# A nanobody against the ATP synthase epsilon chain

The target is the ATP synthase epsilon chain from Chloroflexota.

Target sequence: MSSTHVEIITLEKVVYSGDVESVVVPGAEGQLGILANHASLMSILSTGLIRLISEGNEVRFNVDGGFIEVNKNSVTILADSCETVE

Starting nanobody, numbered sequentially: QVQLVESGGGLVQAGGSLRLSCAASGSILKIYLMGWYRQAPGKQREVVATSSESGITLYADSVKGRFTISRDNDKNTVDLQMNNLKPEDTADYYCRAIVLLLSGEVTNYWGQGTQVTVSS

Predicted structure:
């Protein structure tokens, strides 16, 4: 119930698909934090760090532009470039 | 292969209206995002408006309240209704689509552009 399904997609492939508790992205006007049942929106992504947080774990990606769509409990990130960070 | 075909540009007086249309055709499984960008001489290409498959929209601040994007997922079209046009809206307007192909590949397509000129 308190999870969000996130997909991170580049121009080649789906880089990530899974359920997480929160998503933090580098929005054009600052960081955006997305939890379950967030209001619908679309925003432009700047260069920065995507953070996916679940069960005390964090997966991170560098992104260099793109779009985020939030619709109910679904987040789609259309990244211009995206690389996993340790 | 996917093609984007644009129409609707032209010359219009300030305060007037134009409607741009873009149709995507080809081996498309899904279009994640369709939208309009513009580029004025000497400027970088900028987003004007985009629409997701679910109908969530994004507008540049400079066009909010004047432009309306609409998308038809059955026809794979996106239209931009431009009202109360201003000389600063003069630019080449480009349709963009981020597409999931039937092959499973995600790729980006641009139209050839259509020029909008707003005179005063």
């Amino acid at each position: 119930m308190s999870s969000t399904h996130v997909e991170i997609i580049t121009l080649e492939k789906v880089v990530y698909s899974g359920d997480v508790e929160s998503v933090v992205v580098p929005g054009a006007e600052g960081q955006l934090g997305i939890l379950a049942n967030h209001a619908s929106l679309m925003s432009i992504l700047s260069t920065g760090l995507i953070r996916l947080i679940s069960e005390g774990n964090e997966v991170r990606f560098n992104v260099d532009g793109g779009f985020i769509e939030v619709n109910k409990n679904s987040v789609t990130i259309l990244a211009d470039s995206c690389e996993t960070v340790e | 292969q996917v093609q984007l075909v644009e129409s609707g540009g032209g010359l219009v007086q300030a305060g007037g209206s134009l409607r741009l249309s873009c149709a995507a055709s080809g081996s498309i499984l899904k279009i994640y995002l369709m939208g309009w960008y513009r580029q004025a001489p000497g400027k970088q290409r900028e987003v004007v408006a985009t629409s997701s498959e679910s109908g969530i929209t994004l507008y540049a601040d400079s066009v909010k309240g004047r432009f309306t994007i609409s998308r038809d997922n059955d026809k794979n079209t996106v239209d931009l209704q431009m009202n109360n046009l201003k000389p600063e809206d003069t630019a080449d307007y480009y349709c963009r689509a981020i597409v999931l192909l039937l092959s499973g590949e995600v790729t980006n397509y641009w139209g050839q552009g259509t020029q909008v000129t707003v005179s005063s």

All structures and binding outcomes here are predictions, with no affinity measurement behind them.

## Y32F/T50G

With Y32F/T50G, the modelled interface deteriorates, so the starting design remains the baseline. In CDR1, Phe32 keeps the tyrosine's packing against target Ile9 and Leu78. In CDR2, Gly50 loses the threonine's contact with target Phe67, probably the costlier change.

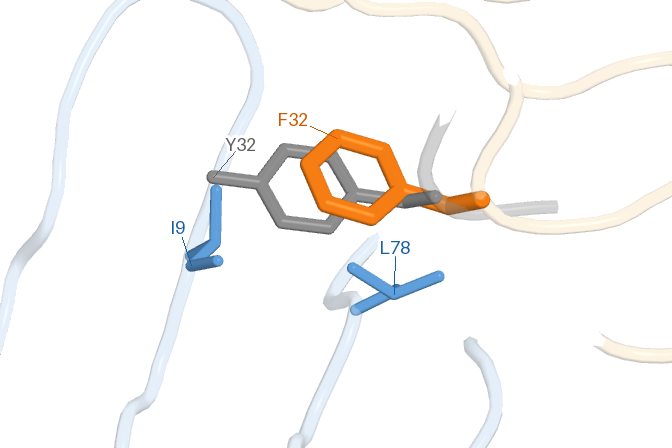
Y32F beside target Ile9 and Leu78, with the old side chain gray, the new one orange and target residues blue. The close-ups each come from a single predicted structure, whose polar contacts are dashed; the text follows the consensus of the predictions, so the two can differ.

## I56S/N108F

The I56S/N108F variant is far inferior by the score and has no reliable docked structure. Baseline Ile56 lies against target Ser40, Leu41, Met42, Glu69 and Asn71, a surface that small, polar serine probably cannot cover. Replacing CDR3 Asn108, which touches target Leu11, may also contribute.

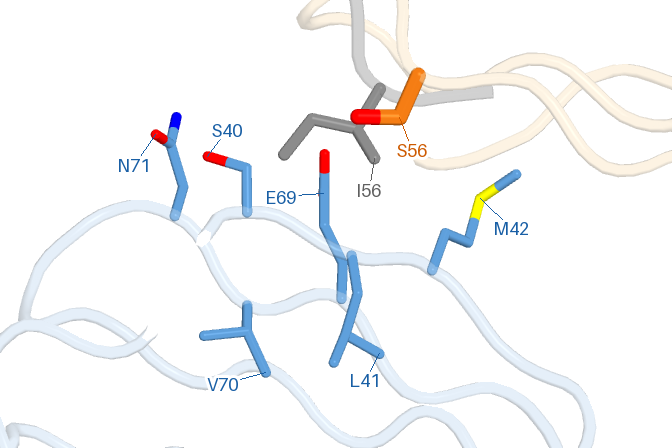
I56S with target Ser40, Leu41, Met42, Glu69 and Asn71.

## Y32F/V106W

Combining Y32F with V106W makes the modelled interface deteriorate sharply, leaving the nanobody's placement uncertain. Baseline Val106, in CDR3, rests on target Ile9 and Leu11, where tryptophan may be too bulky.

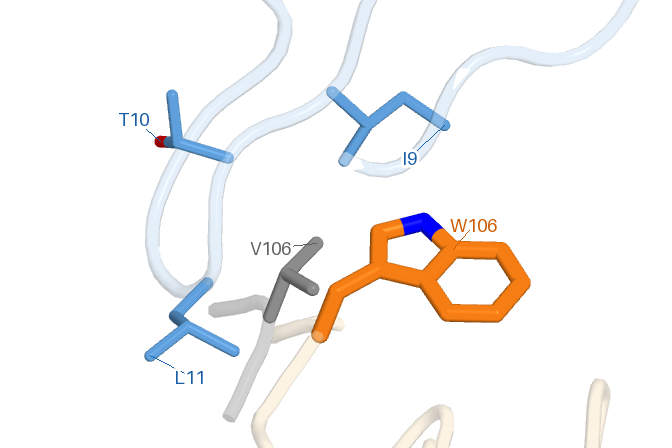
V106W with target Ile9, Thr10 and Leu11.

## S52G/L58F

The modelled interface improves with S52G/L58F, which becomes the baseline. Gly52 gives up the serine's hydrogen bond to target Glu69, but the backbone of binder Glu53 and Ser54 now bonds to that residue. Glycine may let CDR2 settle around the carboxylate. Phe58 loses the leucine's contact with target Ser43 but keeps Met42, Ile44 and Phe67, a nonpolar patch plausibly suited to an aromatic ring.

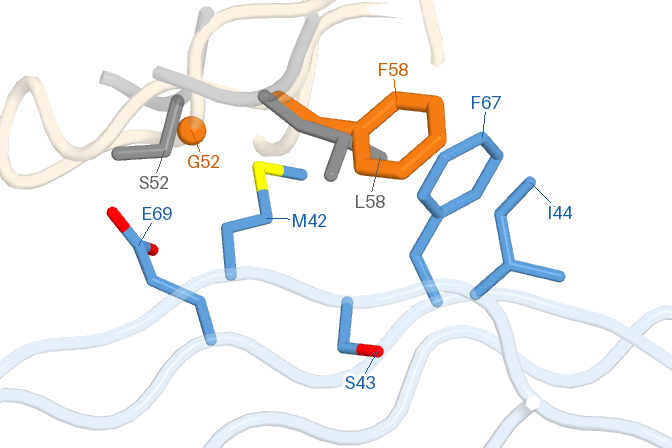
S52G/L58F with target Met42, Ser43, Ile44, Phe67 and Glu69.

## Y32R/F58W

Y32R/F58W is inferior to the new baseline by the score. Arg32 forms a salt bridge with target Glu7 but leaves Ile9, while Trp58 keeps target Met42 and Ile44 but loses Phe67. The charge pair apparently fails to repay the lost hydrophobic packing.

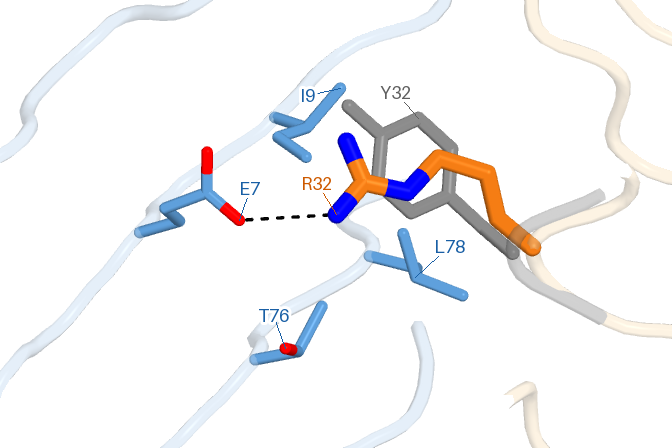
Y32R with target Glu7, Ile9, Thr76 and Leu78.

## Y32E/F58I

Under Y32E/F58I, the modelled interface deteriorates greatly. Glu32 touches target Leu78 but no longer Ile9, bringing a charge to a nonpolar surface. Ile58 trades target Ile44 for Ser43, and binder Ile56 loses its packing and backbone hydrogen bond with target Glu69. Either mutation could be responsible.

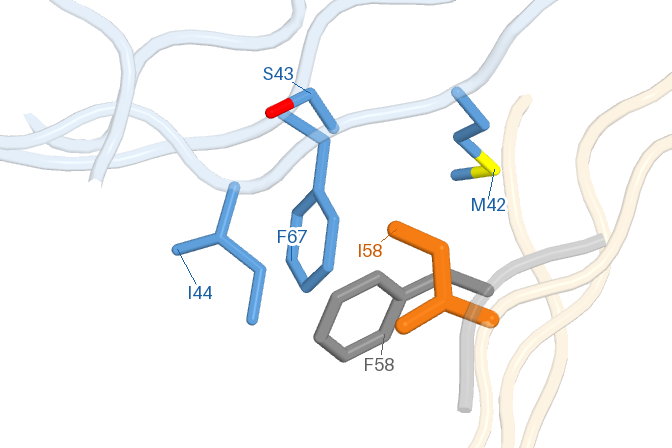
F58I with target Met42, Ser43, Ile44 and Phe67.

## G52A/E53R

By the score, G52A/E53R is far inferior, and no dependable binding geometry emerges. Both mutations fall in the CDR2 turn that bonds to target Glu69. Arginine might be expected to suit an acidic partner, but baseline Glu53 bonds through its backbone. The new side chains may disturb the turn's shape.

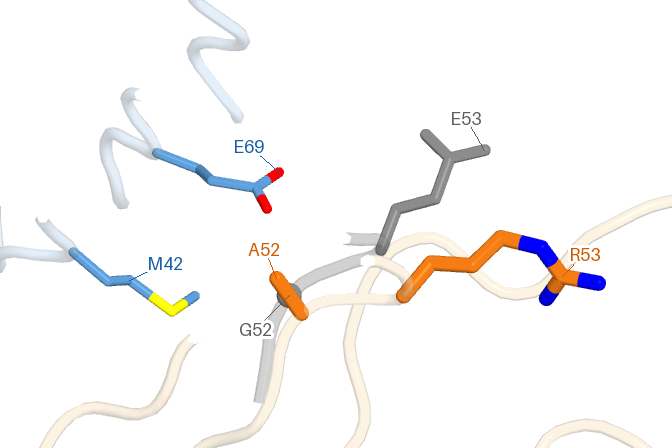
G52A/E53R near target Met42 and Glu69.

## S51F/V106M

The modelled interface deteriorates with S51F/V106M. Binder Ser51 only grazes target Met42, and phenylalanine there finds no consistent partner. Met106 adds target Thr10 to the valine's contacts with Ile9 and Leu11, but binder Ile98 loses target Leu78. The longer side chain may gain reach at a neighbor's expense.

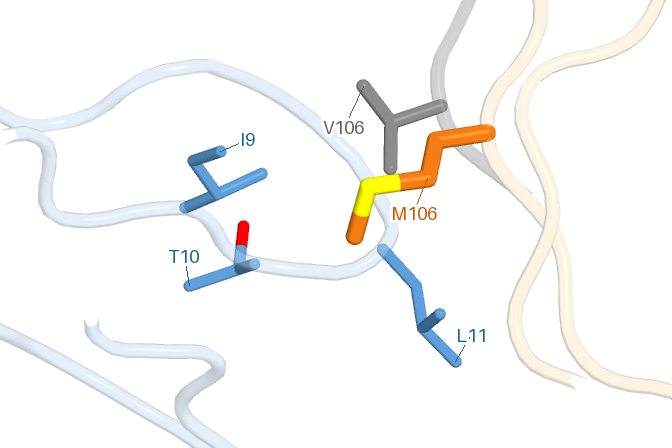
V106M with target Ile9, Thr10 and Leu11.

## Y32Q/S54D

Y32Q/S54D is markedly inferior by the score, with no trustworthy model of the complex. Baseline Ser54 packs against target Asn71 and bonds through its backbone to Glu69, which could repel an aspartate. Gln32 also removes the aromatic ring from target Ile9 and Leu78.

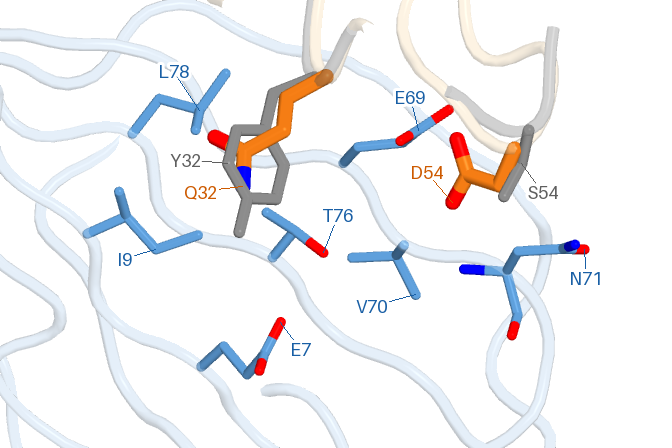
Y32Q/S54D laid onto the baseline's pose, near target Glu7, Ile9, Glu69, Asn71 and Leu78.

## L33G/T50I

For L33G/T50I, the modelled interface deteriorates. Baseline Leu33, in CDR1, spans target Met42, Phe67 and Leu78, whereas glycine merely brushes Phe67. Ile50 reaches target Met42 as well as Phe67, but this seems insufficient to replace the leucine.

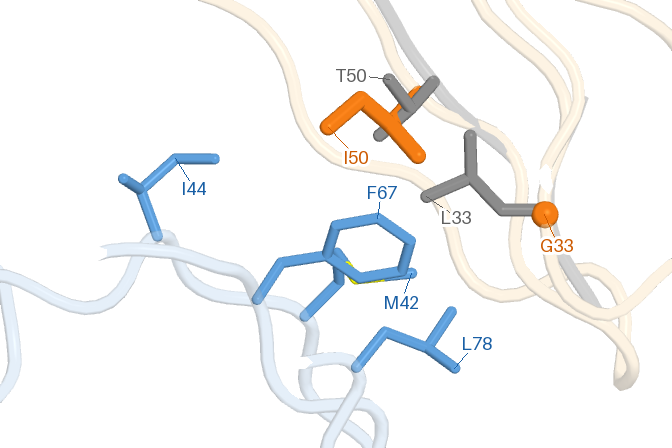
L33G/T50I with target Met42, Ile44, Phe67 and Leu78.

## K30R/I56V

K30R/I56V is superior by the score and becomes the baseline. In CDR1, Lys30 has no lasting target contact, whereas Arg30 forms a salt bridge with target Glu7. Val56 retains the isoleucine's contacts and adds target Asn71, while the backbone of binder Gly55 gains a hydrogen bond to target Glu69. Both the charge pair and a snugger CDR2 could contribute.

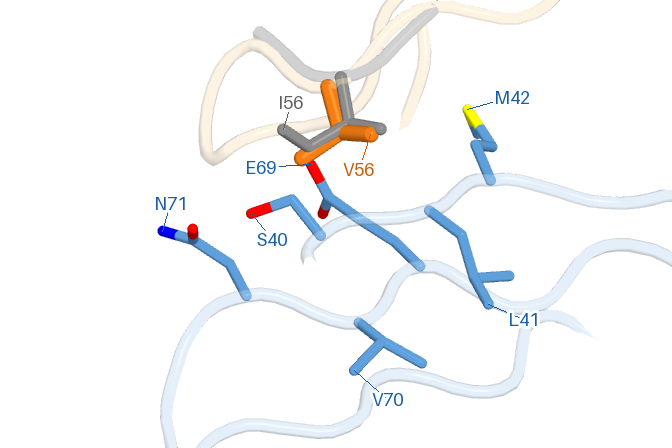
I56V with target Ser40, Leu41, Met42, Glu69 and Asn71.

## T50V/E105R

The modelled interface improves with T50V/E105R, and both mutations are carried forward. Val50 touches target Met42 and Phe67, as Thr50 does in the baseline, while CDR3 position 105 scarcely meets target Glu12 before or after. The contacts therefore do not explain the gain. Replacing a hydroxyl with a methyl against nonpolar residues may help, as may a positive charge near the glutamate.

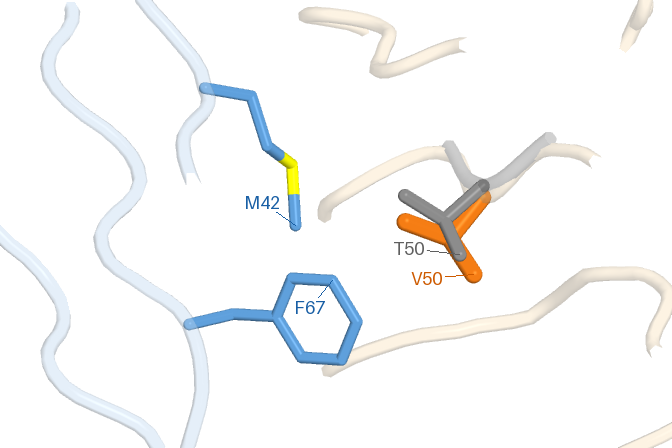
T50V with target Met42 and Phe67.

## I98W/T107Q

With I98W/T107Q, the modelled interface improves, making this variant the baseline. In CDR3, Ile98 packs only against target Leu78. Trp98 covers target Thr10, Leu11, Leu78 and Ala79 and hydrogen-bonds to the Thr10 backbone. Position 107 remains marginal to target Leu11, so the broad indole ring is the likelier cause, although it is not tested alone.

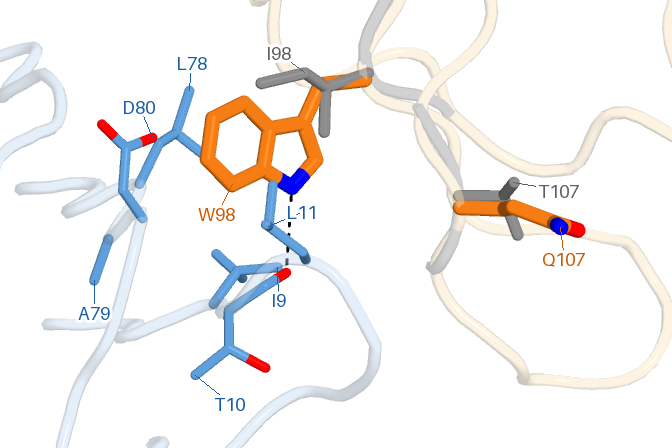
I98W/T107Q with target Ile9, Thr10, Leu11, Leu78 and Ala79.

## Y32W/V50L

The Y32W/V50L variant is inferior by the score. Trp32 adds target Val14 to Ile9 and Leu78, and Leu50 adds target Met42 to Phe67. However, two backbone hydrogen bonds disappear, from binder Gly55 to target Glu69 and from binder Val106 to target Glu12. The extra bulk may shift the loops out of alignment.

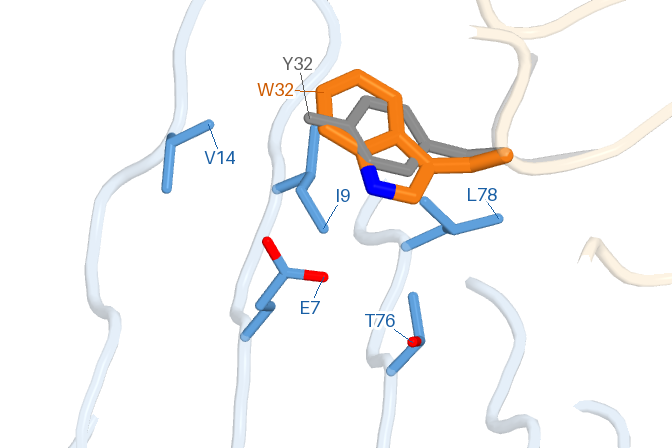
Y32W with target Glu7, Ile9, Val14 and Leu78.

## V50I/S51L

V50I/S51L causes the modelled interface to deteriorate substantially. Ile50 adds target Met42 to the valine's contact with Phe67, while Leu51, like serine, hardly reaches Met42. Binder Arg96 gains a salt bridge with target Asp80, but binder Trp98 loses its hydrogen bond to target Thr10. Crowding in CDR2 may be altering the fit elsewhere.

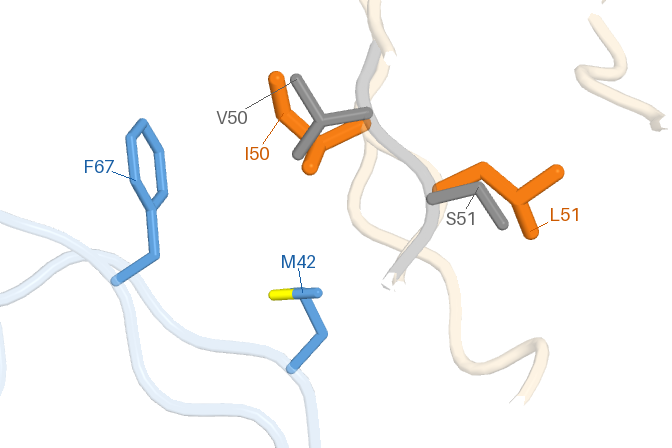
V50I/S51L with target Met42 and Phe67.

## L33I/N108L

The score places L33I/N108L as far inferior to the baseline. Ile33 keeps the leucine's contacts with target Phe67 and Leu78, and position 108 stays at the fringe of target Leu11, so local contacts explain little. Elsewhere, binder Ser54 gains a hydrogen bond to target Glu69, but binder Gly55 and Val56 lose their backbone bonds to it, and binder Trp98 loses its bond to target Thr10. A subtle change of shape may displace both loops.

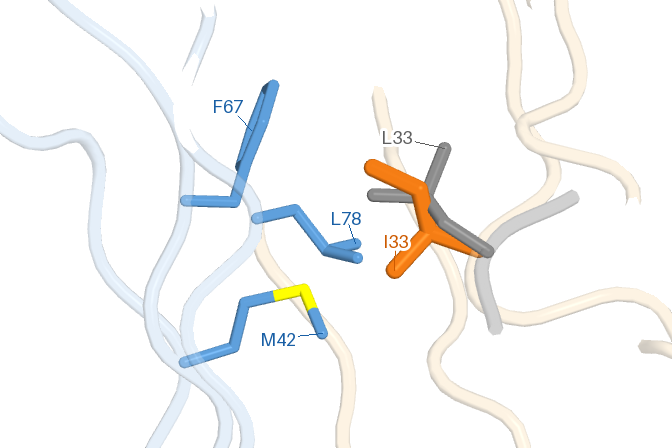
L33I with target Met42, Phe67 and Leu78.

## The final design

The best design is the baseline established by I98W/T107Q, carrying K30R/T50V/S52G/I56V/L58F/I98W/E105R/T107Q. It is far superior to the starting nanobody by the score, and its interface is predicted with confidence.

Final sequence: QVQLVESGGGLVQAGGSLRLSCAASGSILRIYLMGWYRQAPGKQREVVAVSGESGVTFYADSVKGRFTISRDNDKNTVDLQMNNLKPEDTADYYCRAWVLLLSGRVQNYWGQGTQVTVSS

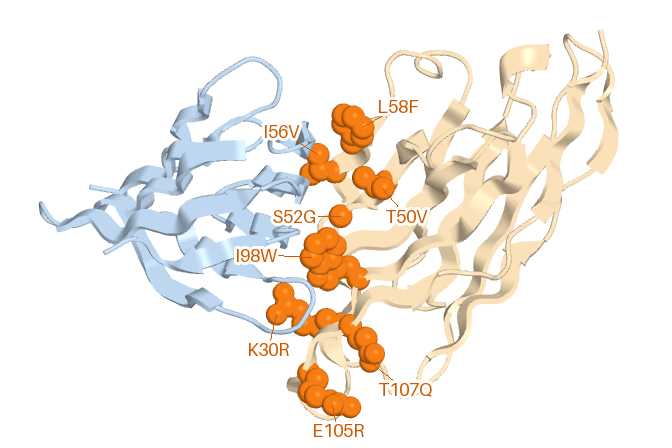
The final complex, with the target pale blue, the binder pale orange and side chains that differ from the start as orange spheres.

## What this target wants from a binder

Because the mutations come in pairs, preferences at single positions are inferences. The predictions favor closely fitted hydrophobic cover of the target's strands: binder Tyr32 on target Ile9 and Leu78, Leu33 on Phe67 and Leu78, Val50 on Phe67, and Phe58 on Met42 and Ile44. In CDR3, they favor a large aromatic at 98, which also bonds to the backbone of target Thr10, and a compact valine at 106, lying along target Ile9 and Leu11 to Lys13.

The favored polar anchor is the backbone of binder residues 53 to 56 around target Glu69, accompanied by glycine at 52 and a small branched hydrophobe at 56. Charge appears best placed at the margins, where binder Arg30 pairs with target Glu7 without sacrificing packing.

The predictions argue against replacing binder Tyr32 or Leu33, shrinking position 50 to glycine, enlarging 50, 51 or 106, making 56 polar, putting an acid at 54, or making 108 hydrophobic. Above all, they disfavor extra packing that comes at the cost of hydrogen bonds to target Glu69, Thr10 and Glu12.